# Side-chain replacements in a minibinder against Mycobacterial persistence regulator A

The starting design was an 82-residue minibinder that lay with its first and third helices against Mycobacterial persistence regulator A from Sphingobacterium.

Target sequence: MNQKKIFICDDDKGITDMLELVLEYYGFAPIVETDSVNAFEKIRESKPDLIIVDLWMPIISGDQLIRKIRNSDELKNIFILCISASRDGEEVASGAGADLFLPKPFDMDELITIIKQAIPEQ

Starting design: SEAERRQLRRLKKFAFNMIDKIEEDARELVRKKGLKKPEKESQERLAILRKQVKETKSNDFIVEVLFEKLLELLMYVAKLAQ

Co-folded model of the target and the binder:
Amino acid sequence: MNQKKIFICDDDKGITDMLELVLEYYGFAPIVETDSVNAFEKIRESKPDLIIVDLWMPIISGDQLIRKIRNSDELKNIFILCISASRDGEEVASGAGADLFLPKPFDMDELITIIKQAIPEQ
Amino acid sequence: SEAERRQLRRLKKFAFNMIDKIEEDARELVRKKGLKKPEKESQERLAILRKQVKETKSNDFIVEVLFEKLLELLMYVAKLAQ
Repeated sequence: MNQKKIFICDDDKGITDMLELVLEYYGFAPIVETDSVNAFEKIRESKPDLIIVDLWMPIISGDQLIRKIRNSDELKNIFILCISASRDGEEVASGAGADLFLPKPFDMDELITIIKQAIPEQ
Repeated sequence: SEAERRQLRRLKKFAFNMIDKIEEDARELVRKKGLKKPEKESQERLAILRKQVKETKSNDFIVEVLFEKLLELLMYVAKLAQ
């Protein structure tokens, strides 16, 4: 059985380290990038089943990354979950093309439920 | 089972490392922002969590309960540091 690949782009290492461990616990294959500059190329190379992206990252923002993914024929259909503490984050995420928005702080059980529903296992 | 015990040790090691990180971040609230009461409250919550991590034998309890509490506290401290 092929593990579902979950790409995580967030510059907060505490959050990404926890998500990596939790996703592995639930049987997923996490791929973490904390540097927004490298994210698009790593997504293109790994072709994940779902992308988790934070809006507020230095240099390349999450909405810029989402737009770039949606403009790529190869990647445009990947489910994108946006996570942000930003007050207007839901509008920004939706406008960039995210499928769903989850405000920080988030419930881990809710996050895992969303992932399982977005990329169901057999 | 052996696999469950190995996973328990891995989960506990991560939880302790995260607690240590949040303790350090909380101390920065005082050094950089003068926020003594939020730092003290965070340290008290972390002490409780450290004991719970130490005592549990349940992988599910760590992942479903303790990691959620640690994530909440990590983000609380990070918000105050902004």

On binder helix 1, Gln7, Arg10, Leu11, Phe14 and Met18 followed the helical stretch of the target from Gly14 to Tyr25, with Arg10 forming a salt bridge to target Glu24. Binder helix 3 met the same stretch, and its Glu68, Leu71 and Met75 also reached the target loop around Pro105, Phe106 and Asp107.

Every structure and every effect on binding described here was computed, and none was measured in an experiment. All replacements were in the binder, and each mutant was made from the best design so far and compared with it.

## Phe14 to Val

Phe14, on helix 1, rested against target Asp17, Met18 and Leu21. With valine in its place, the mutant outperformed the starting design in silico by a wide margin and became the best design so far.

Val14 touched the same residues, but contacts shifted elsewhere. Binder Leu71 gained target Ile15 and Pro105, and binder Glu72 also reached that proline. Binder Leu11 and Phe67 lost target Tyr25 and Leu21, respectively, and binder Glu68 was no longer near the like charge of target Asp109. A compact hydrophobic side chain probably let the helices settle better than the bulky ring had.

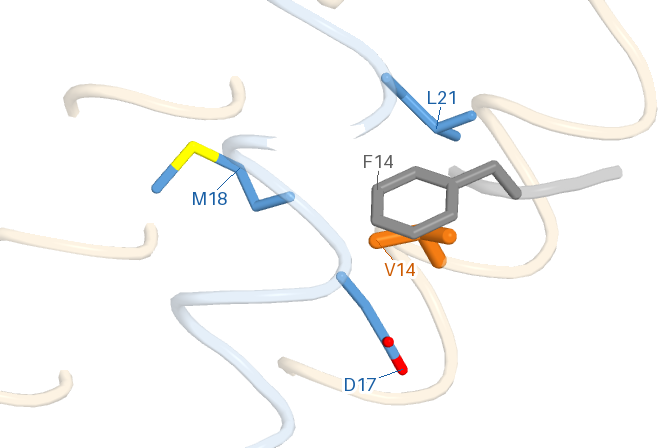
Phe14 to Val, with the old side chain in gray, the new one in orange, and target Asp17, Met18 and Leu21 in blue. Dashes in these pictures mark polar contacts in a single prediction; the text counts only contacts that most of the models share.

## Phe67 to Asp and Met75 to Phe

On helix 3, Phe67 covered target Met18 and Val22, while Met75 lay against target Lys104 and Pro105. The double mutant was expected to be a far weaker binder and was dropped.

It could not be placed reliably on the target, so its contacts were unknown. Burying a carboxylate against nonpolar side chains is costly and was a plausible cause, although a rigid ring at position 75 may also have fitted poorly.

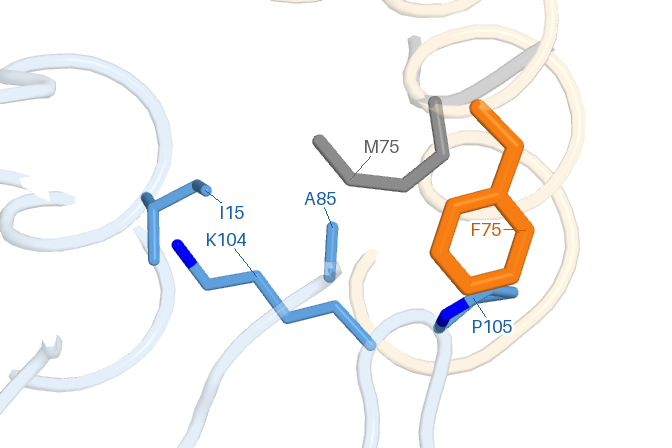
Met75 to Phe, with the mutant laid onto the earlier design's pose beside target Ile15, Ala85, Lys104 and Pro105.

## Val14 to Thr and Ala26 to Val

Binder Val14 contacted target Asp17, Met18 and Leu21, whereas Ala26, farther along helix 1, had no consistent partner on the target. This mutant underperformed heavily in silico.

Thr14 kept the valine's neighbours and Val26 stayed out of the interface, but binder Gln7, Asn59 and Asp60 lost their contacts with target Tyr25. Threonine resembles valine in shape, so its hydroxyl may have been unwelcome in a largely nonpolar site. An effect of Val26 on the binder's own packing could not be excluded.

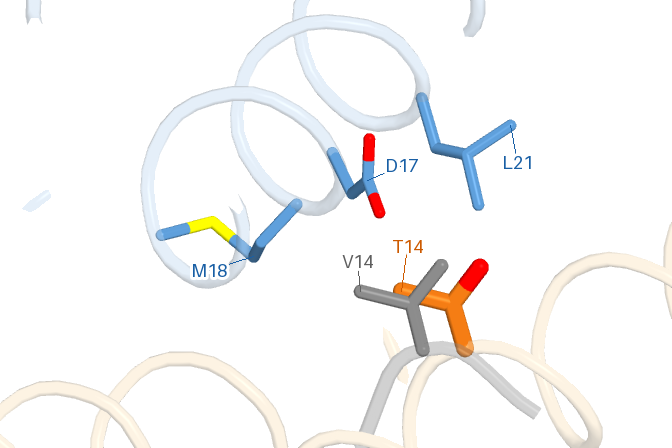
Val14 to Thr beside target Asp17, Met18 and Leu21.

## Val63 to Lys and Phe67 to Ile

Binder Val63 sat among target Val22, Tyr25 and Tyr26, and one turn along helix 3, Phe67 touched target Met18 and Val22. A much weaker binder was expected from replacing the pair, and both original residues stayed.

No dependable bound arrangement emerged. Lysine may have brought charge into a hydrophobic patch, and isoleucine may have left part of the ring's space empty, but the effects could not be separated.

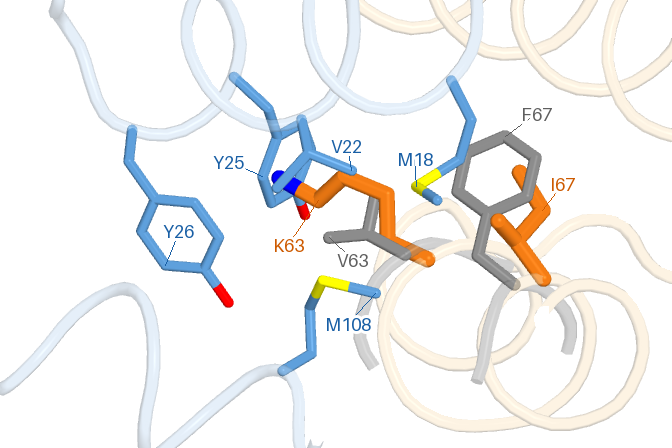
Val63 to Lys and Phe67 to Ile, superimposed on the earlier design's pose with target Met18, Val22, Tyr25, Tyr26 and Met108.

## Leu71 to Met and Glu72 to Met

Leu71 of helix 3 bridged the target's helix and loop, touching Ile15, Pro105 and Phe106, and binder Glu72 leaned on the same proline. The mutant underperformed the best design so far in silico.

The methionines preserved those contacts, and Met71 added target Met18. However, binder Glu68 lost its packing against target Asp107 and its hydrogen bond to the backbone of target Met108. The flexible new side chains may have disturbed the way helix 3 met the loop.

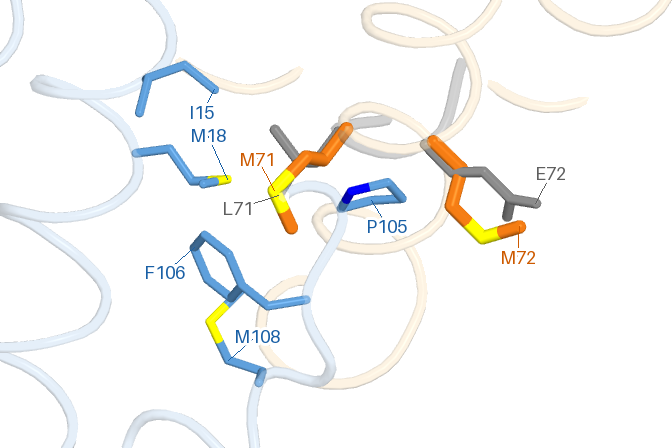
Leu71 to Met and Glu72 to Met near target Ile15, Met18, Pro105, Phe106 and Met108.

## Glu64 to Lys and Glu68 to Gln

On helix 3, Glu64 only grazed target Tyr26. Binder Glu68 hydrogen-bonded to the backbone of target Met108 but lay against the negatively charged target Asp107. The mutant was expected to be a stronger binder, and both replacements were carried forward.

Gln68 hydrogen-bonded to the backbone of target Phe106 as well as Met108, while Lys64 remained marginal. Binder Asn59 and Asp60 lost contacts with target Tyr25, as did binder Val63 with target Tyr26. The neutral amide, which can both donate and accept hydrogen bonds, probably suited the loop and relieved repulsion, though Lys64 may also have helped near this acidic target.

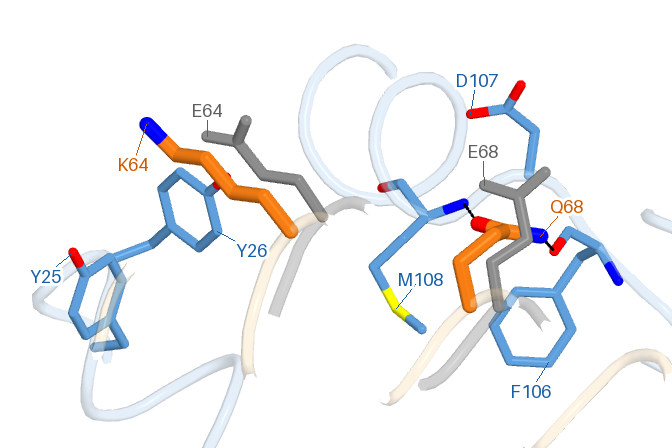
Glu68 to Gln and Glu64 to Lys with target Tyr25, Tyr26, Phe106, Asp107 and Met108.

## Asn59 to Phe and Val63 to Leu

Near the start of helix 3, Asn59 brushed target Tyr25, and Val63 contacted target Val22 and Tyr25. In silico, the mutant with both positions enlarged underperformed.

Phe59 found no lasting contact. Leu63 kept the valine's partners and reached target Leu21, as did binder Phe67. These added contacts did not explain the decline, though crowding at position 63 or an exposed ring at 59 was possible.

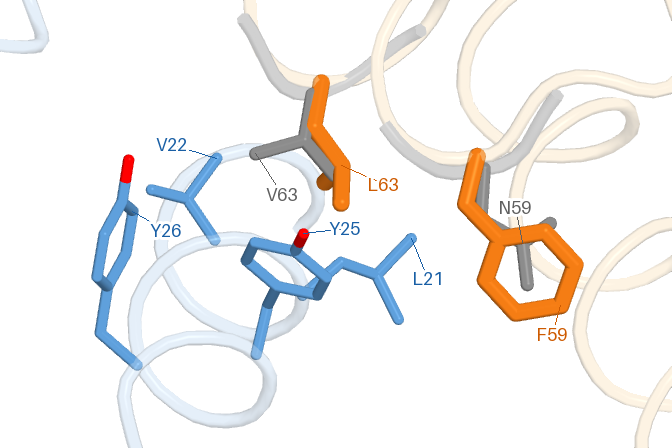
Val63 to Leu and Asn59 to Phe alongside target Leu21, Val22, Tyr25 and Tyr26.

## Val63 to Asn

Binder Val63, still against target Val22 and Tyr25, was next replaced alone. The result was expected to be a weaker binder, so valine was retained.

Asn63 held on to target Tyr25 but lost Val22. New contacts from binder Lys64 to target Tyr25 and from binder Phe67 to target Leu21 did not compensate. A polar amide was probably a poor partner for the methyl groups of target Val22.

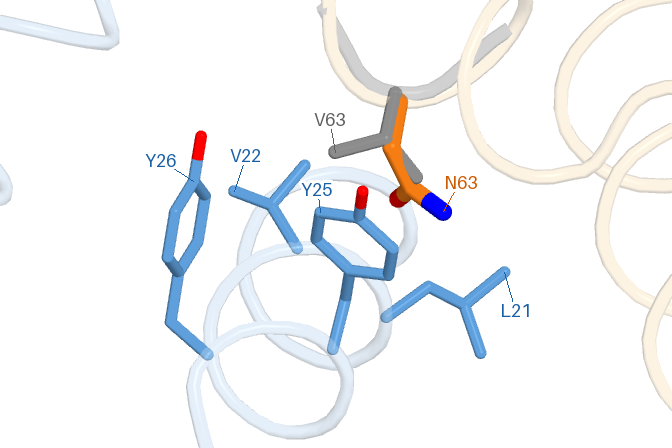
Val63 to Asn with target Leu21, Val22, Tyr25 and Tyr26.

## Val14 to Leu and Met18 to Ser

On helix 1, Val14 touched target Asp17, Met18 and Leu21, and the binder's own Met18 met the target's Met18. This pair of replacements underperformed by a large margin in silico.

Leu14 kept the same partners, but Ser18 hardly reached the target methionine. Binder Leu71 and Glu72 lost target Pro105 and binder Leu74 lost target Ile15, while binder Lys21, Asp60 and Met75 gained contacts. Renewed bulk at position 14 may have undone the seating that valine allowed, and serine may have left nonpolar surface uncovered.

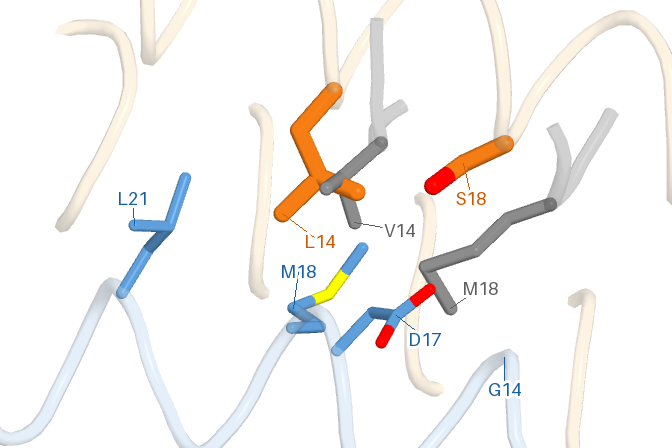
Val14 to Leu and Met18 to Ser facing target Gly14, Asp17, Met18 and Leu21.

## Gln7 to Glu and Gln68 to Glu

Gln7, on helix 1, made only glancing contact with target Tyr25, while Gln68, on helix 3, bonded to the backbone of target Phe106 and Met108. The more acidic mutant was expected to be a weaker binder and was set aside.

Glu7 settled against target Tyr25. Glu68 kept the bond to target Met108, lost that to Phe106 and again put negative charge beside target Asp107. This was consistent with a preference for an amide at position 68, although Glu7 could have shared the cost.

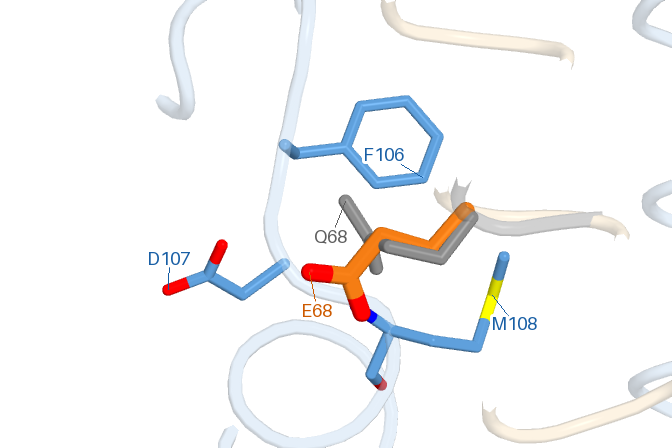
Gln68 to Glu beside target Phe106, Asp107 and Met108.

## Leu11 to Met

Leu11 of helix 1 rested on target Leu21. Methionine performed about equally in silico and was not adopted.

Met11 extended to target Tyr25 while keeping Leu21, which binder Phe67 now also touched. Either hydrophobic side chain appeared adequate here.

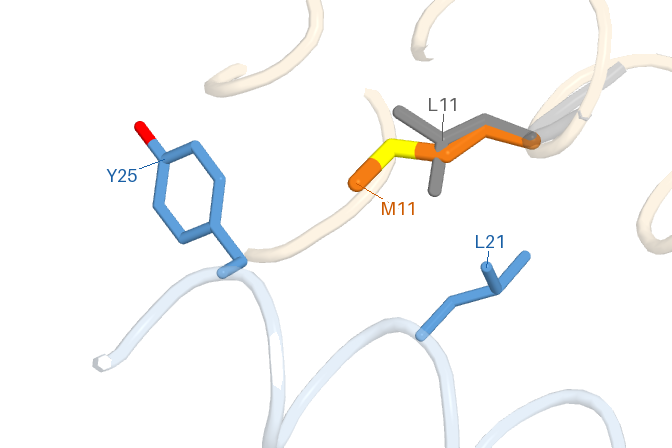
Leu11 to Met with target Leu21 and Tyr25.

## Lys64 to Arg

Lys64 lay on helix 3 at the rim of the interface, just within reach of target Tyr26. Expected binding was essentially unchanged with arginine, and lysine stayed.

Arg64 touched the tyrosine just as lightly. Exchanging one positive side chain for another probably mattered little in so peripheral a position.

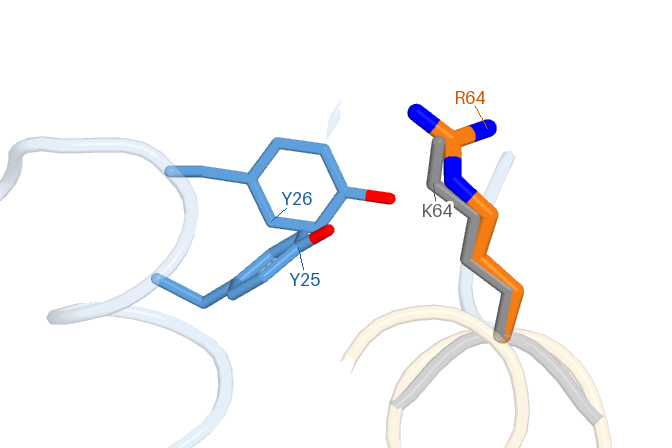
Lys64 to Arg near target Tyr25 and Tyr26.

## Gln7 to Phe

Early in helix 1, Gln7 merely skimmed target Tyr25. The phenylalanine mutant outperformed the best design so far in silico and took its place.

Phe7 lay against target Leu21, Glu24 and Tyr25. Its broad ring probably covered nonpolar surface that glutamine had left open, including the hydrocarbon part of the glutamate side chain.

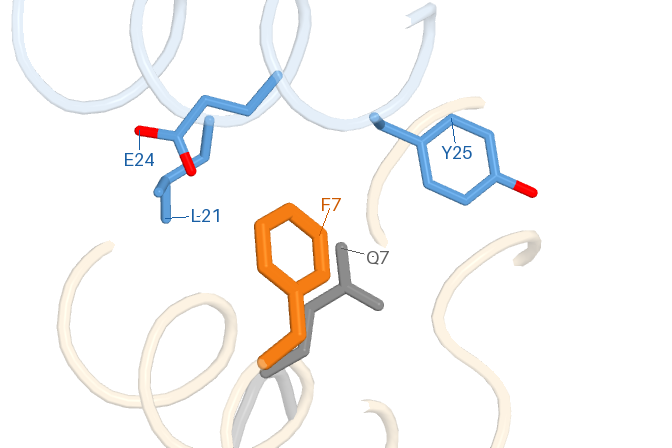
Gln7 to Phe beside target Leu21, Glu24 and Tyr25.

## Met18 to Ile

The binder's Met18, on helix 1, contacted the target's Met18. With isoleucine, the design was expected to be neither a stronger nor a weaker binder, so methionine remained.

Ile18 kept that contact and added target Gly14. Hydrophobic character seemed to matter more here than exact shape.

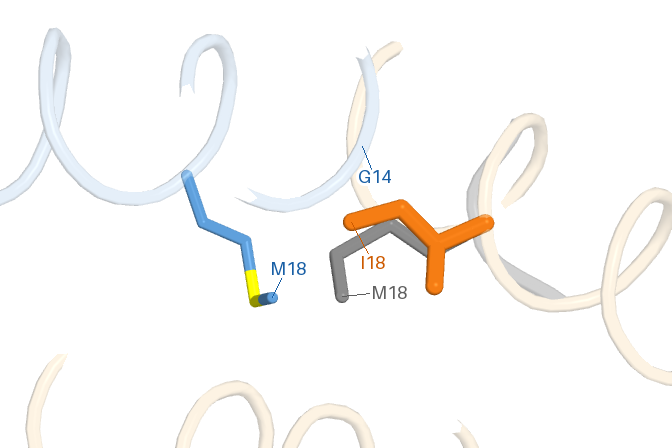
Binder Met18 to Ile opposite target Gly14 and Met18.

## Glu72 to Asp and Leu74 to Phe

On helix 3, Glu72 touched target Pro105 and Leu74 touched target Ile15. The mutant came out roughly level in silico and was not carried forward.

The shorter Asp72 scarcely reached the proline, while Phe74 kept target Ile15 and added target Asp12. A small loss and a small gain may have cancelled, or neither replacement may have mattered much.

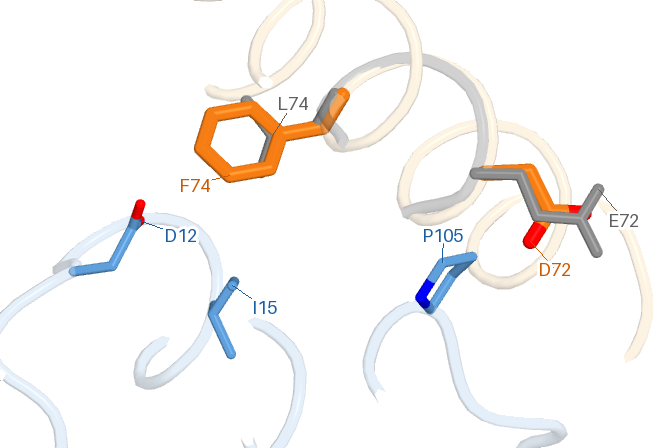
Leu74 to Phe and Glu72 to Asp with target Asp12, Ile15 and Pro105.

## Phe61 to Tyr

Phe61, on helix 3, had no persistent contact with the target. Tyrosine made no appreciable difference to expected binding, and phenylalanine was kept.

Tyr61 also stayed clear of the target, so its hydroxyl presumably had nothing to offer the interface.

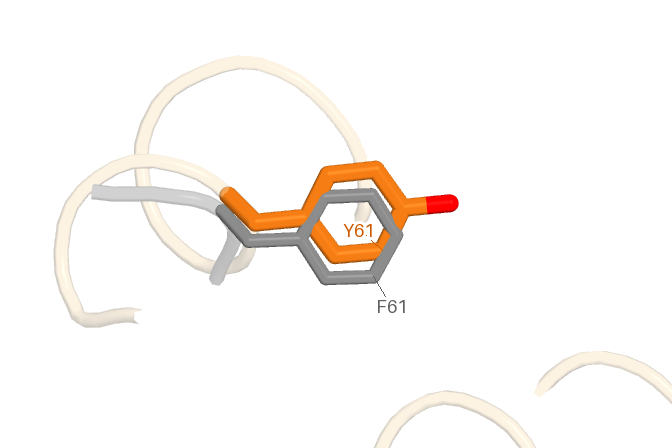
Phe61 to Tyr, with no target residue close enough to be drawn.

## The resulting design

The best design overall carried Gln7 to Phe, Phe14 to Val, Glu64 to Lys and Glu68 to Gln. It was expected to be a far stronger binder than the starting design, and its interface was predicted with confidence.

Final sequence: SEAERRFLRRLKKVAFNMIDKIEEDARELVRKKGLKKPEKESQERLAILRKQVKETKSNDFIVKVLFQKLLELLMYVAKLAQ

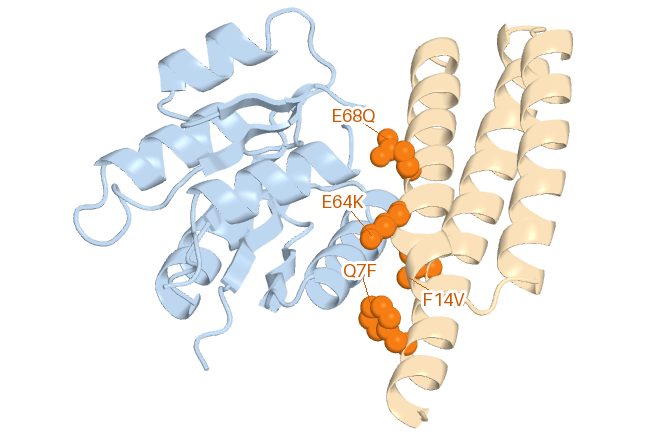
The whole final complex, with the target in pale blue, the binder in pale orange and the side chains that differ from the start as orange spheres.

## What this target wants from a binder

The predictions favored hydrophobic cover along the target helix bearing Met18, Leu21, Val22 and Tyr25. On binder helix 1, that meant an aromatic ring at position 7, a compact valine at 14 and medium-sized nonpolar side chains at 11 and 18, with Arg10 paired to target Glu24. On helix 3, they favored Val63 and Phe67, although the latter was never replaced alone.

At the target loop, the preferred design offered a neutral amide at binder position 68 for backbone hydrogen bonds, with Leu71 and Met75 around target Pro105. Binder positions 61, 64, 72 and 74 tolerated the conservative replacements tried.

The predictions argued against a bulky ring at binder position 14 and a polar side chain at 63. Less certainly, because the evidence came from paired replacements, they also disfavored polar residues at 14, 18 and 67, and a negative charge at 68 beside target Asp107.